Mutating an antibody Fv against a Rhodococcus STAS domain

The target was a STAS domain-containing protein from Rhodococcus, possibly just one domain of it. The site was a helical surface with neighbouring loops. All structures and outcomes here came from computational prediction rather than measurement, and real binding may differ.

Target sequence: MESYTPSYAVLRLAGELDMGQRVELVHALDRLLLVGTDIHVDLSGVTFMSSGVANAVVDAAGRGNNRIRLFAPTRAVSMIFQALGASELIAGDATSTADALGA

Starting Fv: VH: QVQLKQSGPGLVQPSQSLSITCTVSGFSLTEYFVHWVRQSPGKGLEWLGVILVNGNTLYNTPFTSRLSINKDNSKSQVFFKMNSLQSNDTAIYYCARDNVFKGDPEDYWGQGTLVTVSA VL: DILLTQSPVILSVSPGERVSFSCRASQSISNAVHWYQQRTNGSPRLLIKYASTLMDGIPSRFSGSGSGTDFTLSINSVESEDIADYYCQQDYQVDATFGAGTKLELK

In silico complex, binder last:
């Protein structure tokens, strides 16, 4: 019987993420980082993210050596990651992917 | 109290550049983002872009090639520049504050600068 | 781009009546909708963020509802100071967009 390992894990986030959710988020990211796969964070359901939560994501990304990628952020969430100097974590559609590769 | 006061020219020739200065008071540019929005009879309200606390910018896609937003935190000033103006760029241009700590969108607006691009 | 369609174009009501403003999105935008008031010769004023959260200093007669594609701003008893244009905005995508507005007038 043949089996294979998934090429990436998906973490779906939703709602308003403030400091009350920070610890649970960090634990989820750290558990996924231990698996060793790439981690795709789906932000399409996130309408607000405090700078403290966004910093926690940036810190986890540093521990994961670029294995964490962020997908479908709103304008508000994109602004927070840009303000943290972490725009390279944001993945996009084919056009946005081309822009990221050109950076 | 929070204020955003705008200056800059009201009449611009085609193909020229537009420059508007937004001077803020009652808050710090190290703590708040500043958006730019224009309003025209043909297109209504259009979001143009934002300058963030660290000086990074996001621009609405159609304006990426001709829009530049900068700031001087110590002078409490945000500088809007748009190149290659045409008649359909005639609009009222606004600067507006974003409350970063609450995730509020454009909560306080400047008085607007009417920009007319002669035909 | 996400299109926001506001209806009707004009609302004519008597003082004290309840009025509702419609904003429909061309795709689901969760609750990433904000409502603005603009009086004649004035700048936009943020009334409601994220579909239903009333901003500080806005009278409680204003309320908002909706999620996904259909959003509503309501005034439960219109006053003369409410004469203005009303706009919805989405910032679900980075390229934020506004509706064309609804004009409120009194009979």

Residues are numbered sequentially along each chain, not by an antibody scheme. Binder residues carry VH or VL, and unprefixed residues belong to the target. At the start, VH covered the helix around Met79, Gln82 and Ala83, VL reached the loop bearing Ser44 and Thr47, and both chains met Arg75. Each mutant was built on, and compared with, the best design so far, called the template.

1. The first mutant combined VH N56T with VL D91P. VH Asn56 had hydrogen-bonded to the Gln82 backbone, while VL Asp91 held Arg75 through a salt bridge and a backbone hydrogen bond. In the model, the pair appeared to impair binding severely. No reliable complex emerged. Proline may have distorted CDR-L3, or the branched threonine may have failed to reach Gln82.

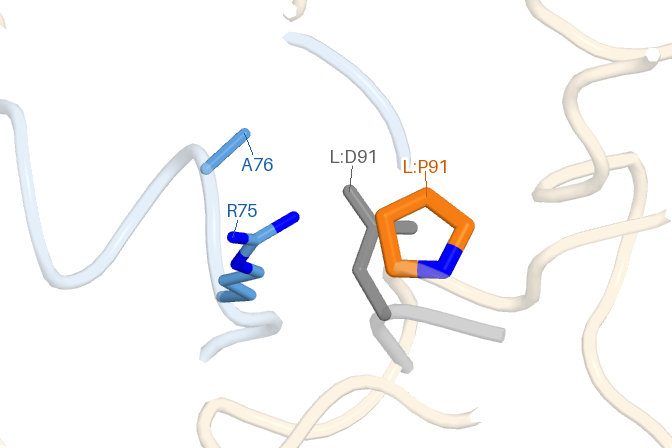
VL D91P beside Arg75 and Ala76, with the old side chain gray, the new one orange and target residues blue. Throughout, dashed lines are the polar contacts of just the one model drawn; the discussion ignores those that don't recur across predictions.

2. Next came VH V53H, D98S and P105A with VL N31S. The original residues only grazed Ala83, Met79, Arg75 and Thr47, respectively. The set appeared to compromise predicted binding badly, leaving the Fv without a dependable placement. Such faint contacts did not explain the loss, though altered loop shapes might.

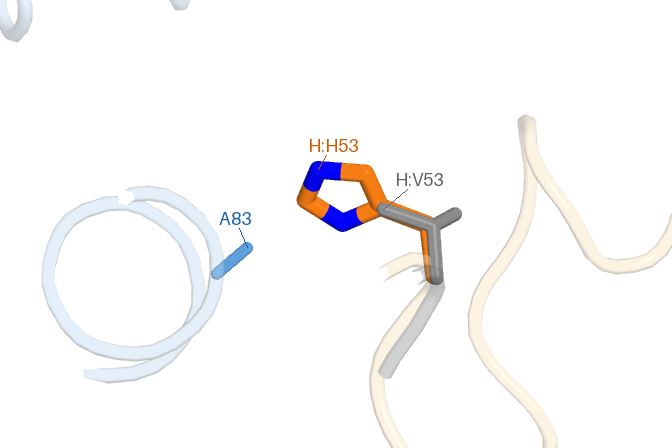
VH V53H near Ala83, overlaid on the template's pose.

3. VH F33L and VL Y92G replaced two aromatics. VH Phe33 had rested against Met79 and Ala83, and VL Tyr92 had lain against Ser44, hydrogen-bonding to its backbone. Predicted affinity trailed the template's by a wide margin. The binding mode was uncertain, perhaps because both chains gave up a broad ring surface and glycine loosened CDR-L3.

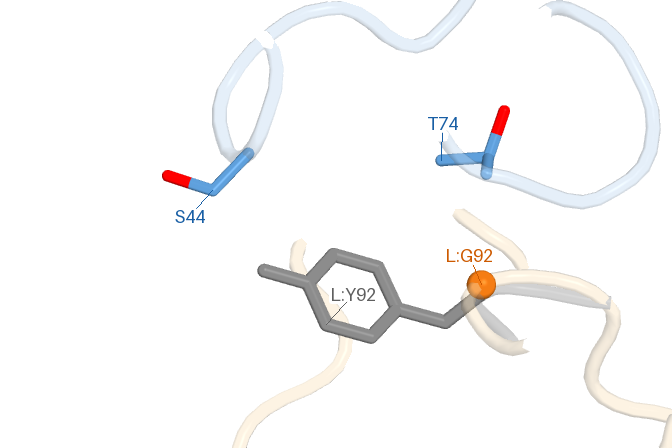
VL Y92G near Ser44 and Thr74, overlaid on the template's pose.

4. VH G103K was paired with VL D91Y. VH Gly103 had only brushed Phe48, and VL Asp91 was salt-bridged to Arg75. Of the two designs, the better predicted binder was the mutant, which became the template. VH Lys103 formed a salt bridge with Glu16 and lay against Phe48, a plausible fit for a long hydrocarbon stem with a positive tip. VL Tyr91 traded aspartate's polar bonds for packing against Arg75, Ala76 and Met79. VH Val100 and Phe101 also reached more of the target, although VL Tyr50 lost its hydrogen bond to Thr47 and VH Val50 and Leu58 lost some contact. Neither mutation could be credited alone.

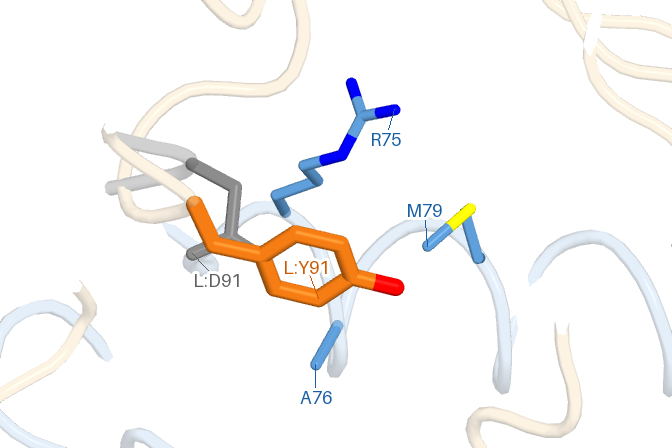
VL D91Y with Arg75, Ala76 and Met79.

5. This mutant carried VH N54H, F101S and K103R with VL Y91F. VH Asn54 had bonded to the backbone of Gln82 and Ala83, VH Phe101 had touched Ser51 and Ile80, VH Lys103 had paired with Glu16, and VL Tyr91 had covered Arg75, Ala76 and Met79. Predicted binding was sharply reduced, with no trustworthy pose. The last two swaps were conservative, so suspicion fell more on losing the VH Asn54 amide or the VH Phe101 ring.

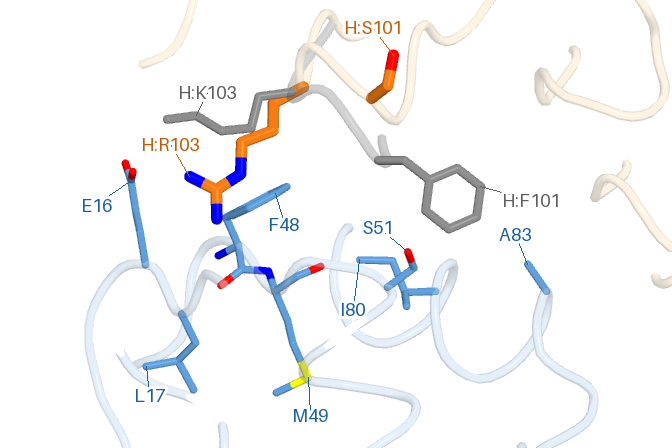
VH K103R and F101S near Glu16, Phe48, Ser51 and Ile80, overlaid on the template's pose.

6. VH F33L was combined with VH L52Y. Both original residues sat against Met79 and Ala83, and VH Leu52 also met Gln82. Predicted affinity went down steeply, and the complex could not be modelled with confidence. Tyrosine may have crowded the helix, but F33L, shared with the third mutant, was also a suspect.

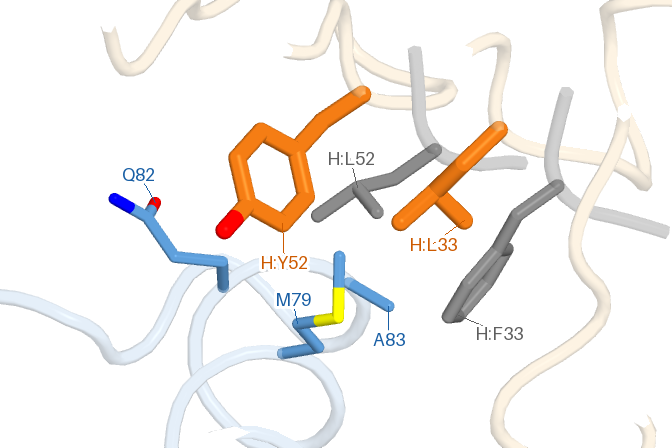
VH L52Y and F33L with Met79, Gln82 and Ala83.

7. VH L52V came with VL S30L, A32M and V33L. VH Leu52 had contacted Met79, Gln82 and Ala83, VL Ser30 had skimmed Thr47, and the other two had no consistent target contact. As modelled, these mutations appeared to enhance binding, and all four entered the template. VH Val52 kept Gln82 and Ala83, while VH Val50 regained Met79 and VH Asn56 settled against Gln82. VL Leu30 reached Gly45 and Thr47, VL Met32 reached Thr47 and Thr74, and VL Leu33 stayed out of contact. Longer nonpolar side chains in CDR-L1 probably filled space over the target's loops, and the smaller valine may have let its neighbours approach.

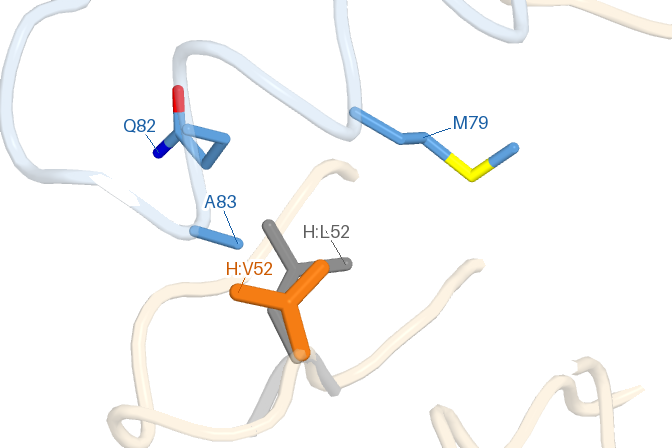
VH L52V with Met79, Gln82 and Ala83.

8. VH D98A accompanied the reversion VL Y91D. VH Asp98 had been at the fringe of Met79, and VL Tyr91 now lay against Arg75 and Met79. The pair appeared about neutral in the prediction, and the template was kept. VL Asp91 restored the Arg75 salt bridge, VH Ala98 made no lasting contact, and VL Met32 lost Thr74. Charge pairing and aromatic packing thus seemed comparable ways to engage Arg75, hinting that the fourth mutant had owed much to VH Lys103.

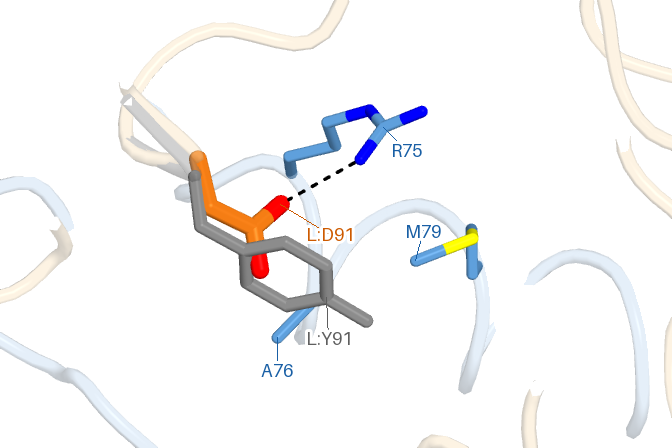
VL Y91D with Arg75, Ala76 and Met79.

9. VH N54D and L58V were joined by VL Y91V and V94L. VH Asn54 had bonded to the Gln82 and Ala83 backbone, VH Leu58 had touched Met79 and Gln82, VL Tyr91 had covered Arg75 and Met79, and VL Val94 had a backbone hydrogen bond to Arg75. The mutant's computed affinity fell far short of the template's. The Fv shifted, both new valines missed Met79, and the salt bridge from VH Glu106 to Arg75 broke, though VL Leu94 kept the backbone bond. VH Asp54 lost its hydrogen bonds, probably because a carboxylate cannot donate to backbone carbonyls.

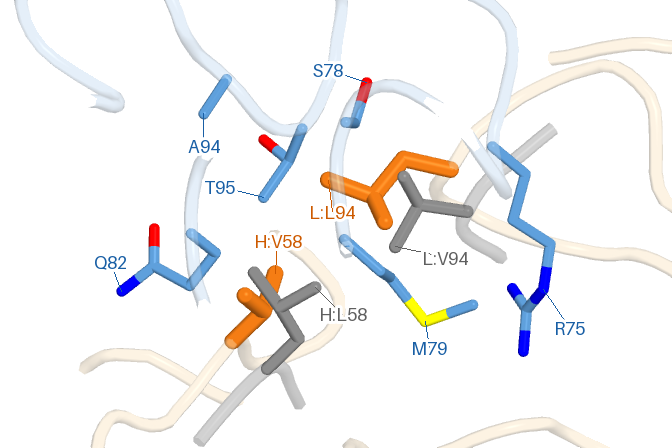
VL V94L and VH L58V with Arg75, Ser78, Met79 and Gln82.

10. VL Y91E and Y92S changed adjacent tyrosines. VL Tyr91 had covered Arg75 and Met79, while VL Tyr92 had touched Thr74 and bonded to the backbones of Ser44 and Arg75. The better predicted binder was the template. VL Glu91 gained a salt bridge and a backbone bond with Arg75, but VL Ser92 only grazed Pro73 and Thr74, and VL Val94 lost its Arg75 bond. Since an acid at VL 91 had been tolerated, removing VL Tyr92 was the likelier cost.

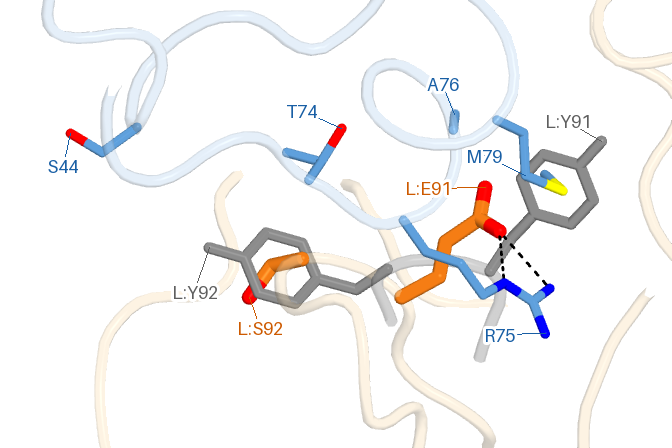
VL Y91E and Y92S with Ser44, Thr74, Arg75 and Met79.

11. VH F33N and L58Y were tested with VL L30M and Y92E. The two VH residues had flanked Met79, VL Leu30 had lain over Gly45 and Thr47, and VL Tyr92 had spanned Ser44, Thr74 and Arg75. Expected binding was greatly weakened, and no convincing arrangement was found. Putting polar groups in place of two interface rings was a plausible cause, though the other mutations could have contributed.

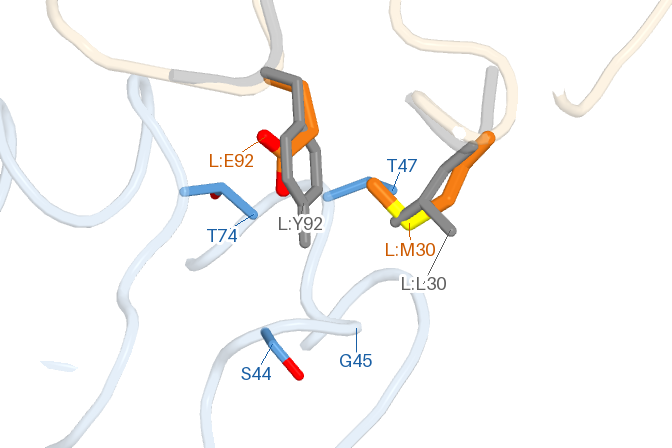
VL L30M and Y92E near Ser44, Gly45, Thr47 and Thr74, overlaid on the template's pose.

12. VH D98S was paired with VL N31Y. The old residues had made only glancing contact, VH Asp98 with Met79 and VL Asn31 with Thr47. Predicted affinity went up, and both mutations passed into the template. VL Tyr31 lay against Thr47 and hydrogen-bonded to both Thr47 and Glu16, while VH Ser98 stayed clear of the target. Some packing by VH His35, VL Leu30 and VL Met32 was lost. A ring long enough to carry a hydroxyl to Glu16 probably helped, although an indirect effect of the serine could not be excluded.

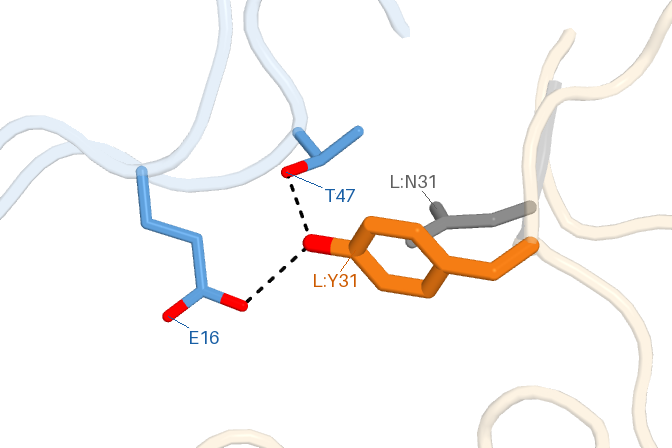
VL N31Y with Glu16 and Thr47.

13. VH received L58Y, Y59D, V100T and K103R. VH Leu58 had touched Ser78, Met79 and Gln82, VH Tyr59 had no steady partner, VH Val100 had nestled against Ala76, Met79 and Ile80, and VH Lys103 had engaged Glu16 and Phe48. The modelled set appeared to impair binding heavily, and the pose was unresolved. Threonine's hydroxyl may have suited the nonpolar patch poorly, but L58Y and K103R had each also appeared in an earlier steep loss.

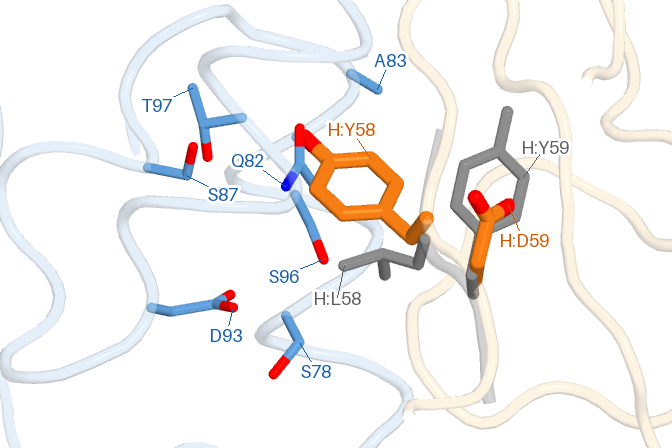
VH L58Y and Y59D near Ser78, Gln82 and Ala83, overlaid on the template's pose.

14. VH N54F and VL Y31V replaced two hydrogen-bonding residues, VH Asn54 at the Gln82 and Ala83 backbone and VL Tyr31 at Glu16 and Thr47. They appeared to compromise computed binding substantially. The Fv moved, VH Phe54 merely leaned on Ala83, and VL Val31 scarcely reached Thr47. Nonpolar contact apparently could not replace the lost hydrogen bonds.

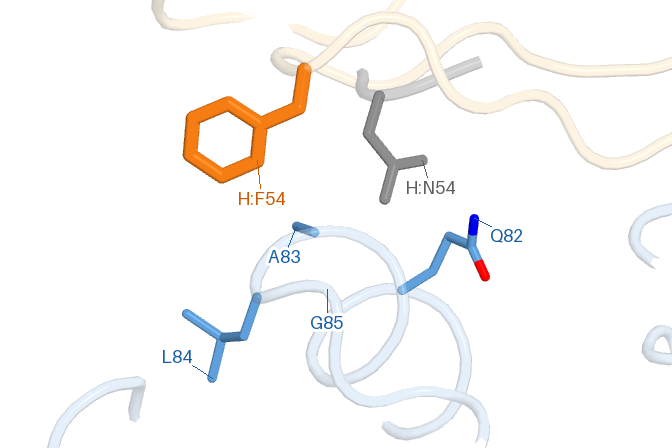
VH N54F with Gln82, Ala83, Leu84 and Gly85.

15. VH V52P and N54W both altered CDR-H2, where VH Val52 had rested against Gln82 and Ala83 and VH Asn54 had bonded to their backbone. Predicted affinity lagged well behind the template's. VH Pro52 retained only Ala83, VH Trp54 hardly met the helix, and VH Asn56 lost its side-chain hold on Gln82, bonding through its backbone instead. Proline and a bulky indole probably disturbed the loop's close fit.

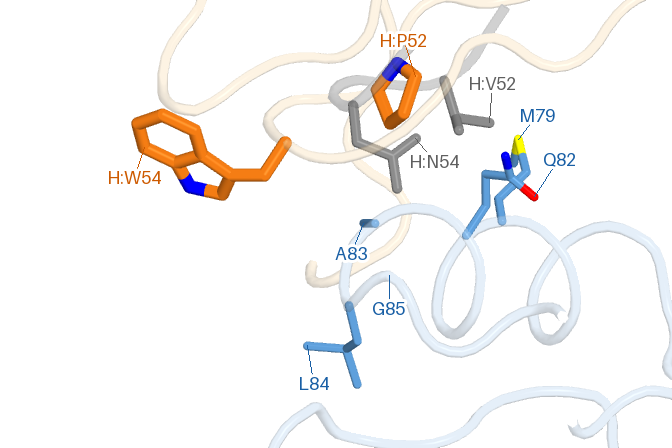
VH N54W and V52P with Met79, Gln82, Ala83 and Leu84.

The best design overall was the twelfth mutant, with a confidently modelled interface and far better predicted binding than the start. It carried VH L52V, D98S and G103K, and VL S30L, N31Y, A32M, V33L and D91Y.

Final Fv: VH: QVQLKQSGPGLVQPSQSLSITCTVSGFSLTEYFVHWVRQSPGKGLEWLGVIVVNGNTLYNTPFTSRLSINKDNSKSQVFFKMNSLQSNDTAIYYCARSNVFKKDPEDYWGQGTLVTVSA VL: DILLTQSPVILSVSPGERVSFSCRASQSILYMLHWYQQRTNGSPRLLIKYASTLMDGIPSRFSGSGSGTDFTLSINSVESEDIADYYCQQYYQVDATFGAGTKLELK

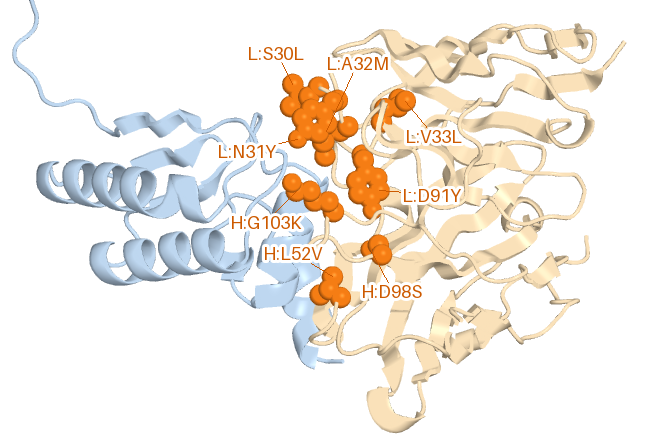
The final complex, with the target pale blue, the binder pale orange and side chains that differ from the start as orange spheres.

For this target, the predictions favored nonpolar cover over Met79, Ile80 and Ala83, supplied by VH Phe33, Val100 and Phe101 and by modest aliphatic residues at VH 50, 52 and 58. They favored small amides at VH 54 and 56 for the exposed backbone around Gln82. Arg75 was served by a salt bridge from VH Glu106 and by CDR-L3, with tyrosine or aspartate at VL 91 and tyrosine at VL 92. Around Glu16, Thr47 and Phe48, they favored reach: lysine at VH 103, tyrosine at VL 31 and longer nonpolar residues at VL 30 and 32. Although no mutation was tested alone, the predictions argued against replacing VH Phe33, VH Asn54 or VL Tyr92, putting tyrosine at VH 52 or 58, or introducing proline at contact positions.